The target is a bacterial TIGR03086 family protein.

Target sequence: MTQQSMPNPAELYEAAVAQTRKFVAGVKADQMSAPTPCGEWNVQKLLGHINDATNYLTGFMGGSKPDIAAGQSALAAYDTITQAALASVKAAGAMEKKGPGPMGSETTGAQFTGLIFGDNLIHGWDVAKATGQDTAMDPKLVDACASMLEPTIEGGRSRGAFGSAVQPPPNASAQDKFLGMTGRKA

Starting minibinder: MSAFDRMSESNKIFMILDGSLVPPDSPAYDKVVDLRKDVIAKDPNLTDEEKEELYAEVERRRRRN

Here is the predicted structure of the unmutated complex.
């Protein structure tokens, strides 16, 4: 963690949701079958994963996961699902809530919100990359995510949870260095 | 109900967050595949048949990369 004050996880998550929303809105109908950086997931499946992870955050907080109407657009589904998650993380006591996290570890609402913030931010980049959009991310969100993930990435590497860092070019931007931490090539 | 849906909640969270963030062309992908198999093997809710279904799915994804 830096010497400077960091935004709380709910504020980080809200900002990441808004940034990723722009990428979701930019997906064209004919791109839903396009491959993504996420293995065999096409854009449609990646968007579904983003929404599933978001619903896990809502569930952790004790909120109600929304039903998605048949035929809703990807953006409408994303908005509905993230709006429920945002309401749940803003509720009183949310950041102090305790529950099961990855592999059974006890996790606080602040920690779980941070995990889903990272998932949303990183997969937002995957959506933008897969659909040919400008992949620039807010440097404040990139810095916050990198700082939060650095200790977790070291622990996750010893358990195999994150991939090996992709070495960035010598003069890589902060964003390119961050993507390398996640095993991605810019 | 799929075999994945029957996994314990904490293991589902792991499979969504850790396994989904590592692209298949990453040098660490084989380690993530091995960790996923270990999580499946130790899951308290899965039958042996459900574990075999999930192992097969994990291996199909590995062979493509």
């Amino acid at each position: 963690m830096t010497q400077q004050s960091m935004p709380n996880p709910a504020e980080l998550y809200e900002a990441a949701v808004a940034q990723t929303r722009k990428f979701v809105a930019g997906v064209k109908a004919d791109q839903m079958s396009a491959p993504t950086p996420c293995g065999e997931w096409n854009v449609q499946k990646l968007l579904g994963h983003i929404n599933d992870a978001t619903n896990y955050l809502t569930g952790f907080m004790g909120g109600s996961k929304p039903d998605i109407a048949a035929g809703q657009s990807a953006l409408a589904a994303y908005d509905t699902i993230t709006q429920a998650a945002l309401a749940s993380v803003k509720a009183a006591g949310a950041m102090e809530k305790k529950g099961p996290g990855p592999m059974g570890s006890e996790t606080t609402g602040a920690q779980f919100t941070g995990l889903i913030f990272g998932d949303n931010l990183i997969h937002g980049w995957d959506v933008a990359k897969a659909t040919g959009q400008d992949t620039a991310m807010d440097p404040k969100l990139v810095d916050a995510c990198a700082s939060m993930l650095e200790p977790t990435i070291e622990g996750g590497r010893s358990r195999g949870a994150f991939g090996s860092a992709v070495q960035p070019p010598p003069n890589a931007s902060a964003q390119d260095k961050f993507l390398g931490m996640t095993g991605r090539k810019a | 109900m799929s075999a994945f849906d029957r996994m314990s909640e904490s293991n589902k969270i792991f499979m969504i967050l850790d396994g989904s963030l590592v692209p298949p062309d990453s040098p660490a992908y084989d380690k993530v595949v091995d960790l996923r198999k270990d999580v499946i093997a130790k899951d308290p809710n899965l039958t042996d048949e459900e574990k075999e279904e999930l192992y097969a799915e994990v291996e199909r994804r590995r062979r493509r990369n």

All structures and binding effects below are computed predictions, not measurements.

## Step 1: I13L, D18S, S20G

With these three mutations, predicted binding stays about level with the incumbent, the best design so far, which here is the starting binder. Neither version is placed reliably on the target, so contacts offer no explanation. The incumbent stays.

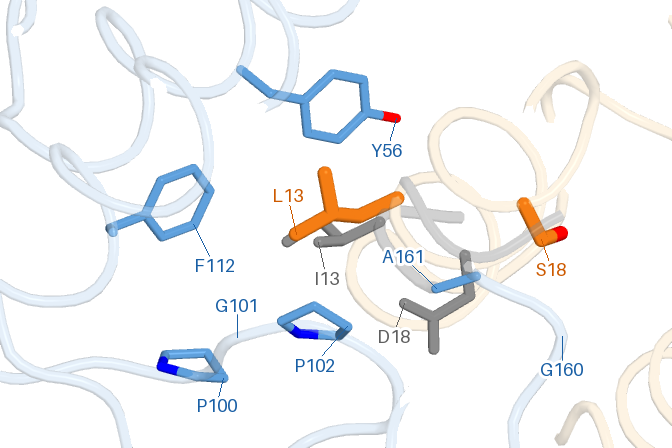
I13L and D18S near target Y56, P102 and G160, with old side chains gray, new ones orange and target residues blue. Here and below, any dashes link polar atoms that lie close in one sampled model; only those that persist from model to model count as bonds in the text.

## Step 2: I13L, L21G, D34E

Introduced together, these mutations are a predicted setback for binding. With the pose still uncertain, none can be singled out, and all are dropped.

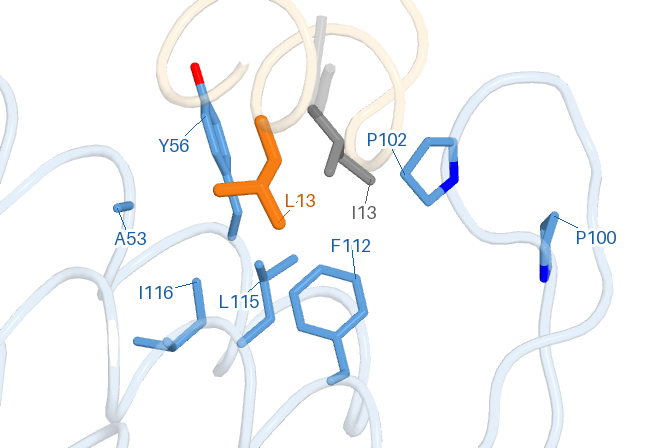
I13L with target Y56, P102, F112 and L115.

## Step 3: E9T

E9T likely makes a looser binder than the incumbent and is discarded. It removes a negative charge from the binder's first helix, but there are no dependable contacts to interpret.

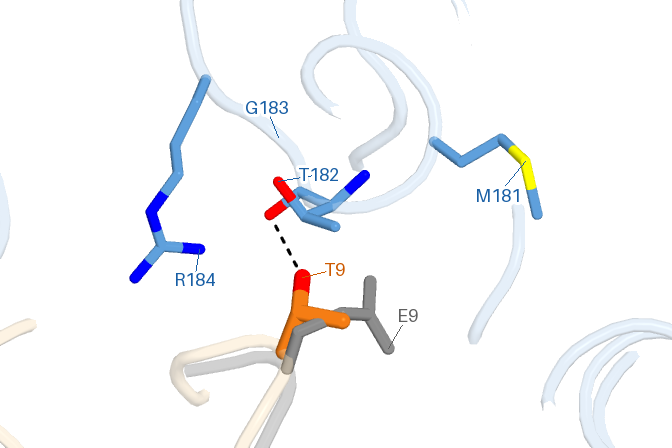
E9T with target T182, G183 and R184, the old binder laid onto the new pose.

## Step 4: E9F, L17F, P24K

With these mutations, the binder is expected to bind less tightly. New aromatic rings on the first helix and a loop lysine leave the pose unresolved and the cause unclear. None is kept.

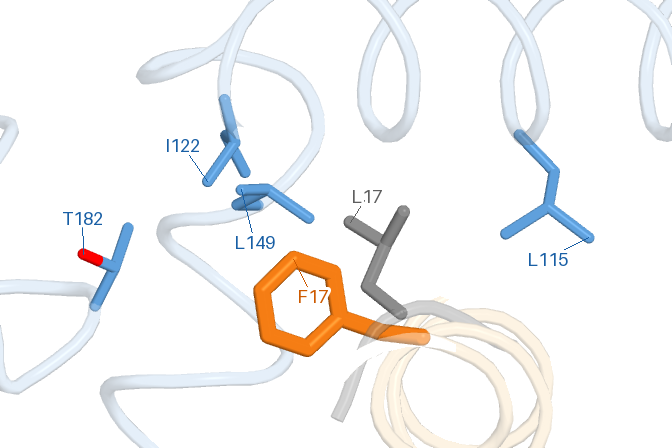
L17F with target L115, I122 and L149, the old binder laid onto the new pose.

## Step 5: R64Y

Under R64Y, predicted binding stays roughly put. This change in the binder's tail brings no trustworthy pose, and the starting design remains the incumbent.

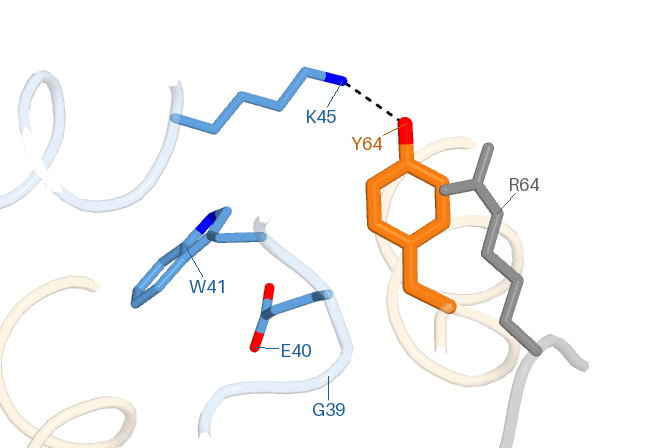
R64Y with target G39, E40 and W41, the old binder laid onto the new pose.

## Step 6: D18S, L21G, Y29R

Together, these mutations are a large predicted improvement, and all carry forward.

A defined pose now appears. In the binder's loop, G21 forms backbone-to-backbone hydrogen bonds with target A161 and G163, while S18 only grazes target E40, R159 and G160. On the second helix, R29 lies against target G39 and hydrogen-bonds to its backbone. Glycine plausibly lets the main chains approach closely, but this step cannot divide the credit. D18S and L21G each appeared earlier in combinations that brought no gain.

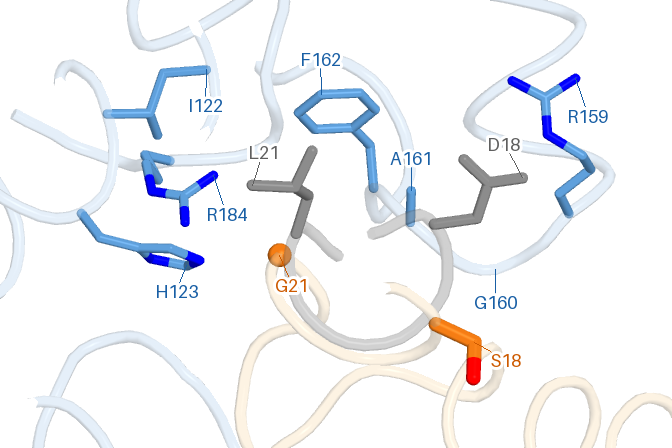
L21G and D18S with target R159, G160, A161 and F162.

## Step 7: I16N, S20L, L35S

These mutations likely make a far looser binder and are rejected.

On the first helix, I16 rests against target A53 and Y56 and has a backbone hydrogen bond to H49; polar N16 retains only Y56. Loop position 20 trades target W41 and H49 for I122 and H123. On the second helix, S35 scarcely reaches target R159, which L35 leans on. The pose shifts, gaining contacts with target K65 and M103 but losing others, including the bond from binder G21 to target A161. Lost hydrophobic packing and a crowded loop are both possible causes.

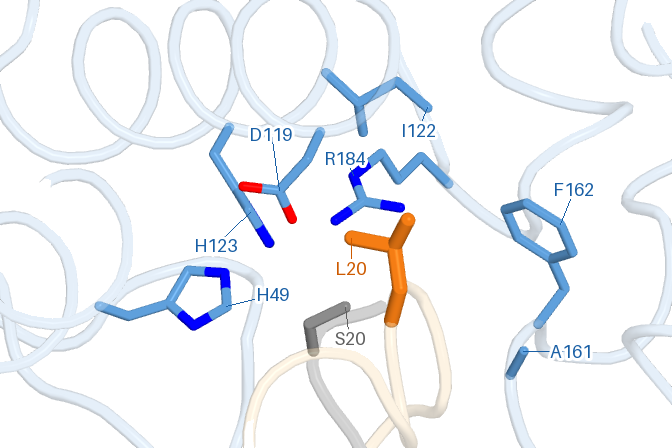
S20L with target H49, I122 and H123.

## Step 8: G21L

With G21L, the binder is expected to bind less tightly, so glycine stays.

The restored leucine contacts target I122, H123, F162 and R184, with a backbone hydrogen bond to R184, but gives up the pairing with A161 and G163. This reversal isolates one mutation from step 6 and suggests that the pairing is worth more than added side-chain packing.

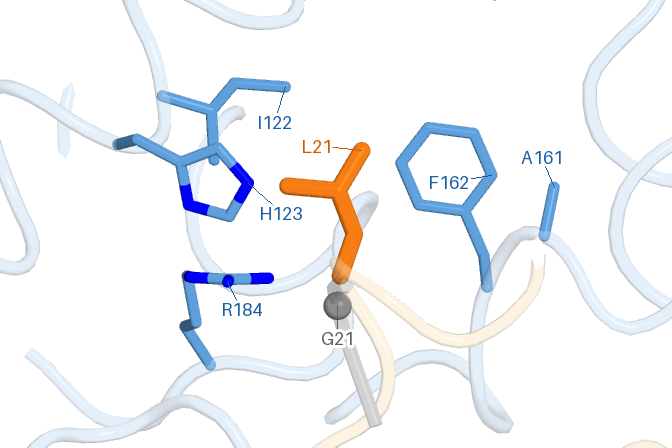
G21L with target I122, H123, F162 and R184.

## Step 9: V22I

Predicted binding holds about steady with V22I, which is not adopted here. Both loop residues pair their backbone with target G39 and sit against F162, so the extra carbon appears to add little.

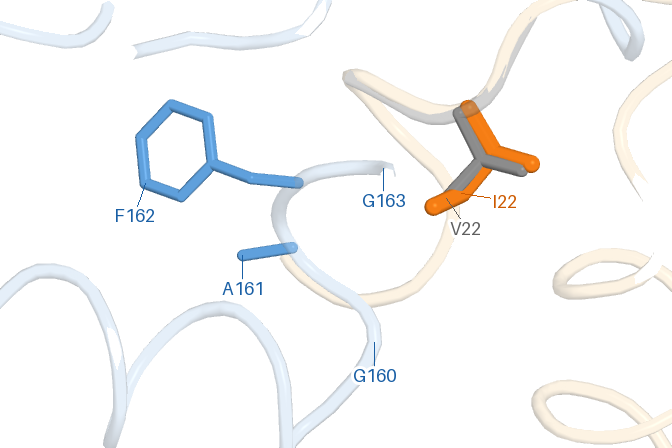
V22I with target G160, A161, F162 and G163.

## Step 10: S20G

Introduced alone, S20G is a predicted improvement and joins the incumbent.

Serine nestles against target W41 and H49, whereas glycine merely brushes C38, W41, H123, A161 and R184. Direct contacts therefore do not explain the gain; glycine may let the loop bend with less strain. The same mutation was part of the neutral step 1, so context may matter.

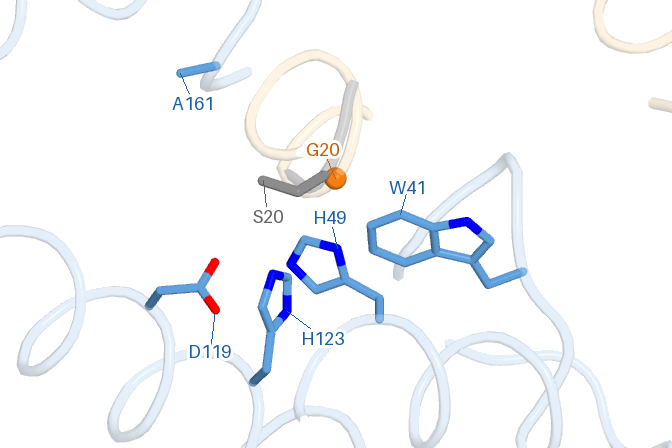
S20G with target W41, H49, H123 and A161.

## Step 11: S10N, I16L, V22I

These mutations likely make a tighter binder, and all three are kept.

On the first helix, S10 hydrogen-bonds to the backbone of target G101 and G104; the longer N10 bonds to that of G101 and S105 while lying against G104. L16 loses the backbone hydrogen bond to target H49 but covers H49, D52, A53 and Y56. I22 keeps its pairing with target G39 and touches F162, which the current incumbent's V22 does not. V22I alone was neutral earlier, hinting that the helix mutations matter, though neither is isolated.

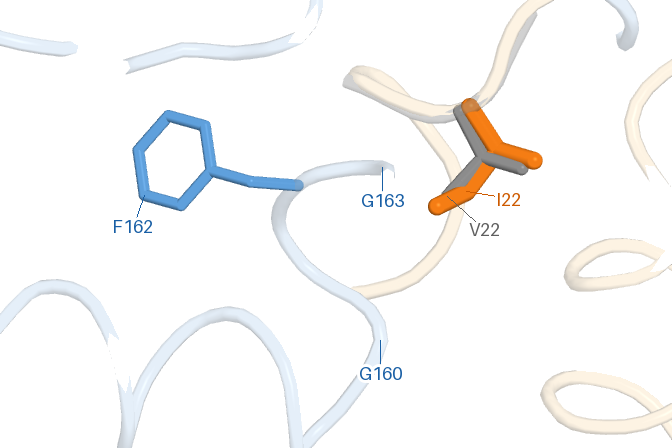
V22I with target G160, F162 and G163.

## Step 12: G21K

With G21K, the binder is expected to bind less tightly, and the mutation is dropped.

Lysine forms a salt bridge with target D119, contacts I122, H123 and F162, and gains a backbone hydrogen bond to R184. Yet, like leucine, it forfeits the pairing with A161 and G163. Even a complementary charge apparently cannot repay that loss.

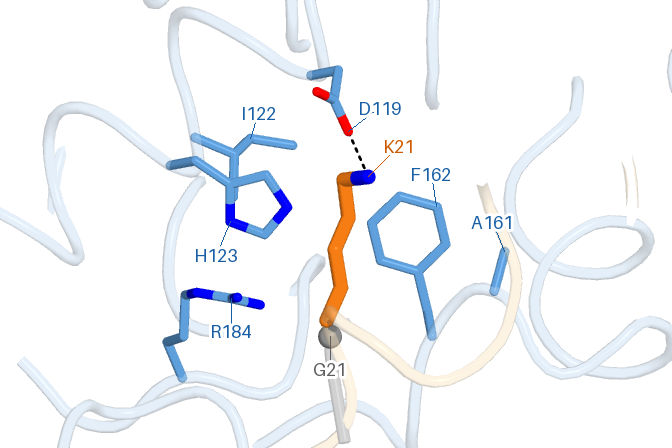
G21K with target D119, I122, H123 and F162.

## Step 13: G21Y

Under G21Y, predicted binding falls steeply, and the incumbent stands. The model can no longer place the binder with confidence. As with leucine and lysine, a side chain here probably obstructs the close backbone approach that glycine allows.

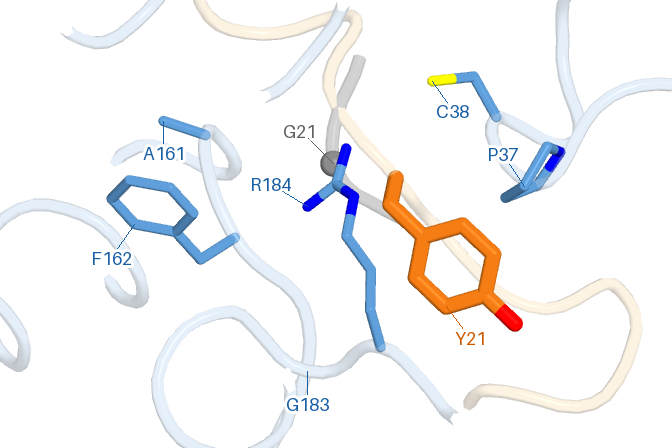
G21Y with target P37, C38, F162 and R184.

## Step 14: E9R, K12Y, F14A

Introduced together on the first helix, these mutations are a large predicted setback and are discarded.

In the incumbent, E9 hydrogen-bonds to target Y56 and touches P100, K12 lies along Y56, and F14 rests on M103 and R159. The variant has no reliable pose. Charge reversal, added bulk or the missing phenyl ring could each contribute.

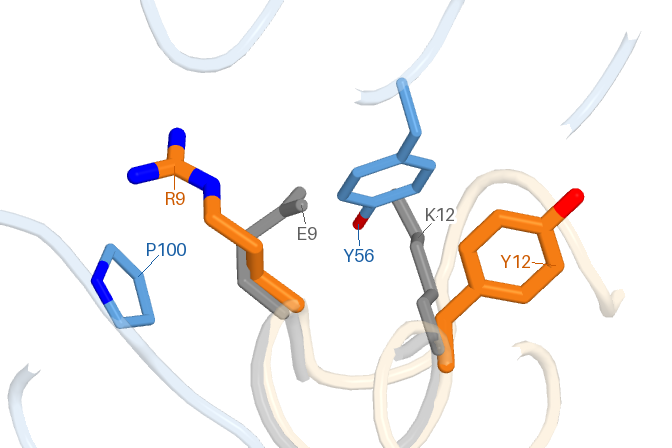
E9R and K12Y with target Y56 and P100, the variant laid onto the earlier design's pose.

## Step 15: E9L, P23H, N65Q

These mutations likely make a far looser binder and are not kept.

The pose again becomes uncertain. Leucine cannot supply E9's hydrogen bond to target Y56, a plausible cause. Binder P23 and N65 make only glancing contacts near target G39, but proline may shape the loop, so the blame remains unassigned.

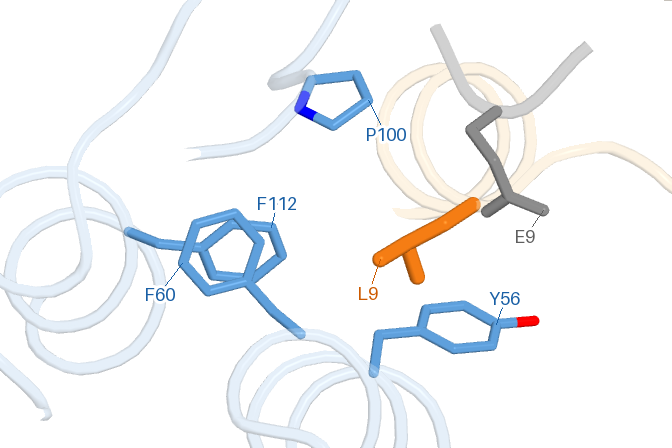
E9L with target Y56, F60, P100 and F112.

## The resulting binder

The best design is that of step 11, carrying S10N, I16L, D18S, S20G, L21G, V22I and Y29R. It has a confidently modelled interface and is predicted to bind far better than the start.

Final sequence: MSAFDRMSENNKIFMLLSGGGIPPDSPARDKVVDLRKDVIAKDPNLTDEEKEELYAEVERRRRRN

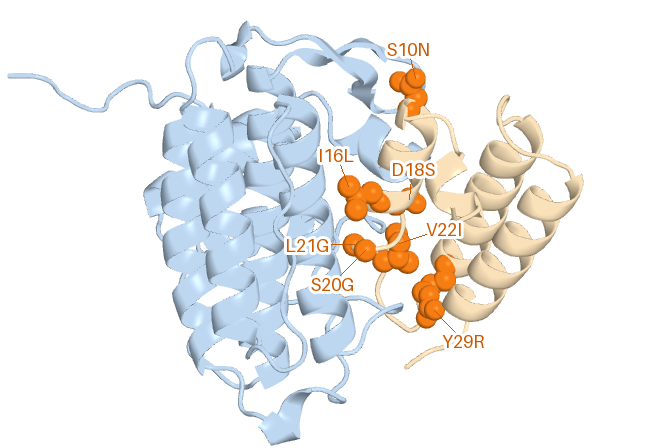
The final complex, target pale blue and binder pale orange, with side chains that differ from the start as orange spheres.

## What the target wants

The predictions favor a binder loop that binds through its backbone: G19 pairs with target G160, G21 with A161 and G163, and I22 with G39. Glycine at 20 and 21 has the most direct support.

On the first helix, the favored design sets hydrophobic I13, F14, L16 and L17 against the target surface around Y56, P102, M103, F112 and L115, with E9 and N10 supplying hydrogen bonds. On the second, binder L35 meets target R159, R29 bonds to G39, and R36 forms a salt bridge with E40.

The predictions argue against bulky side chains at 21, even ones that add contacts. Less certainly, since the evidence comes from combined mutations or unresolved poses, they disfavor replacing E9, stripping the ring from F14, or making positions 16 and 35 polar.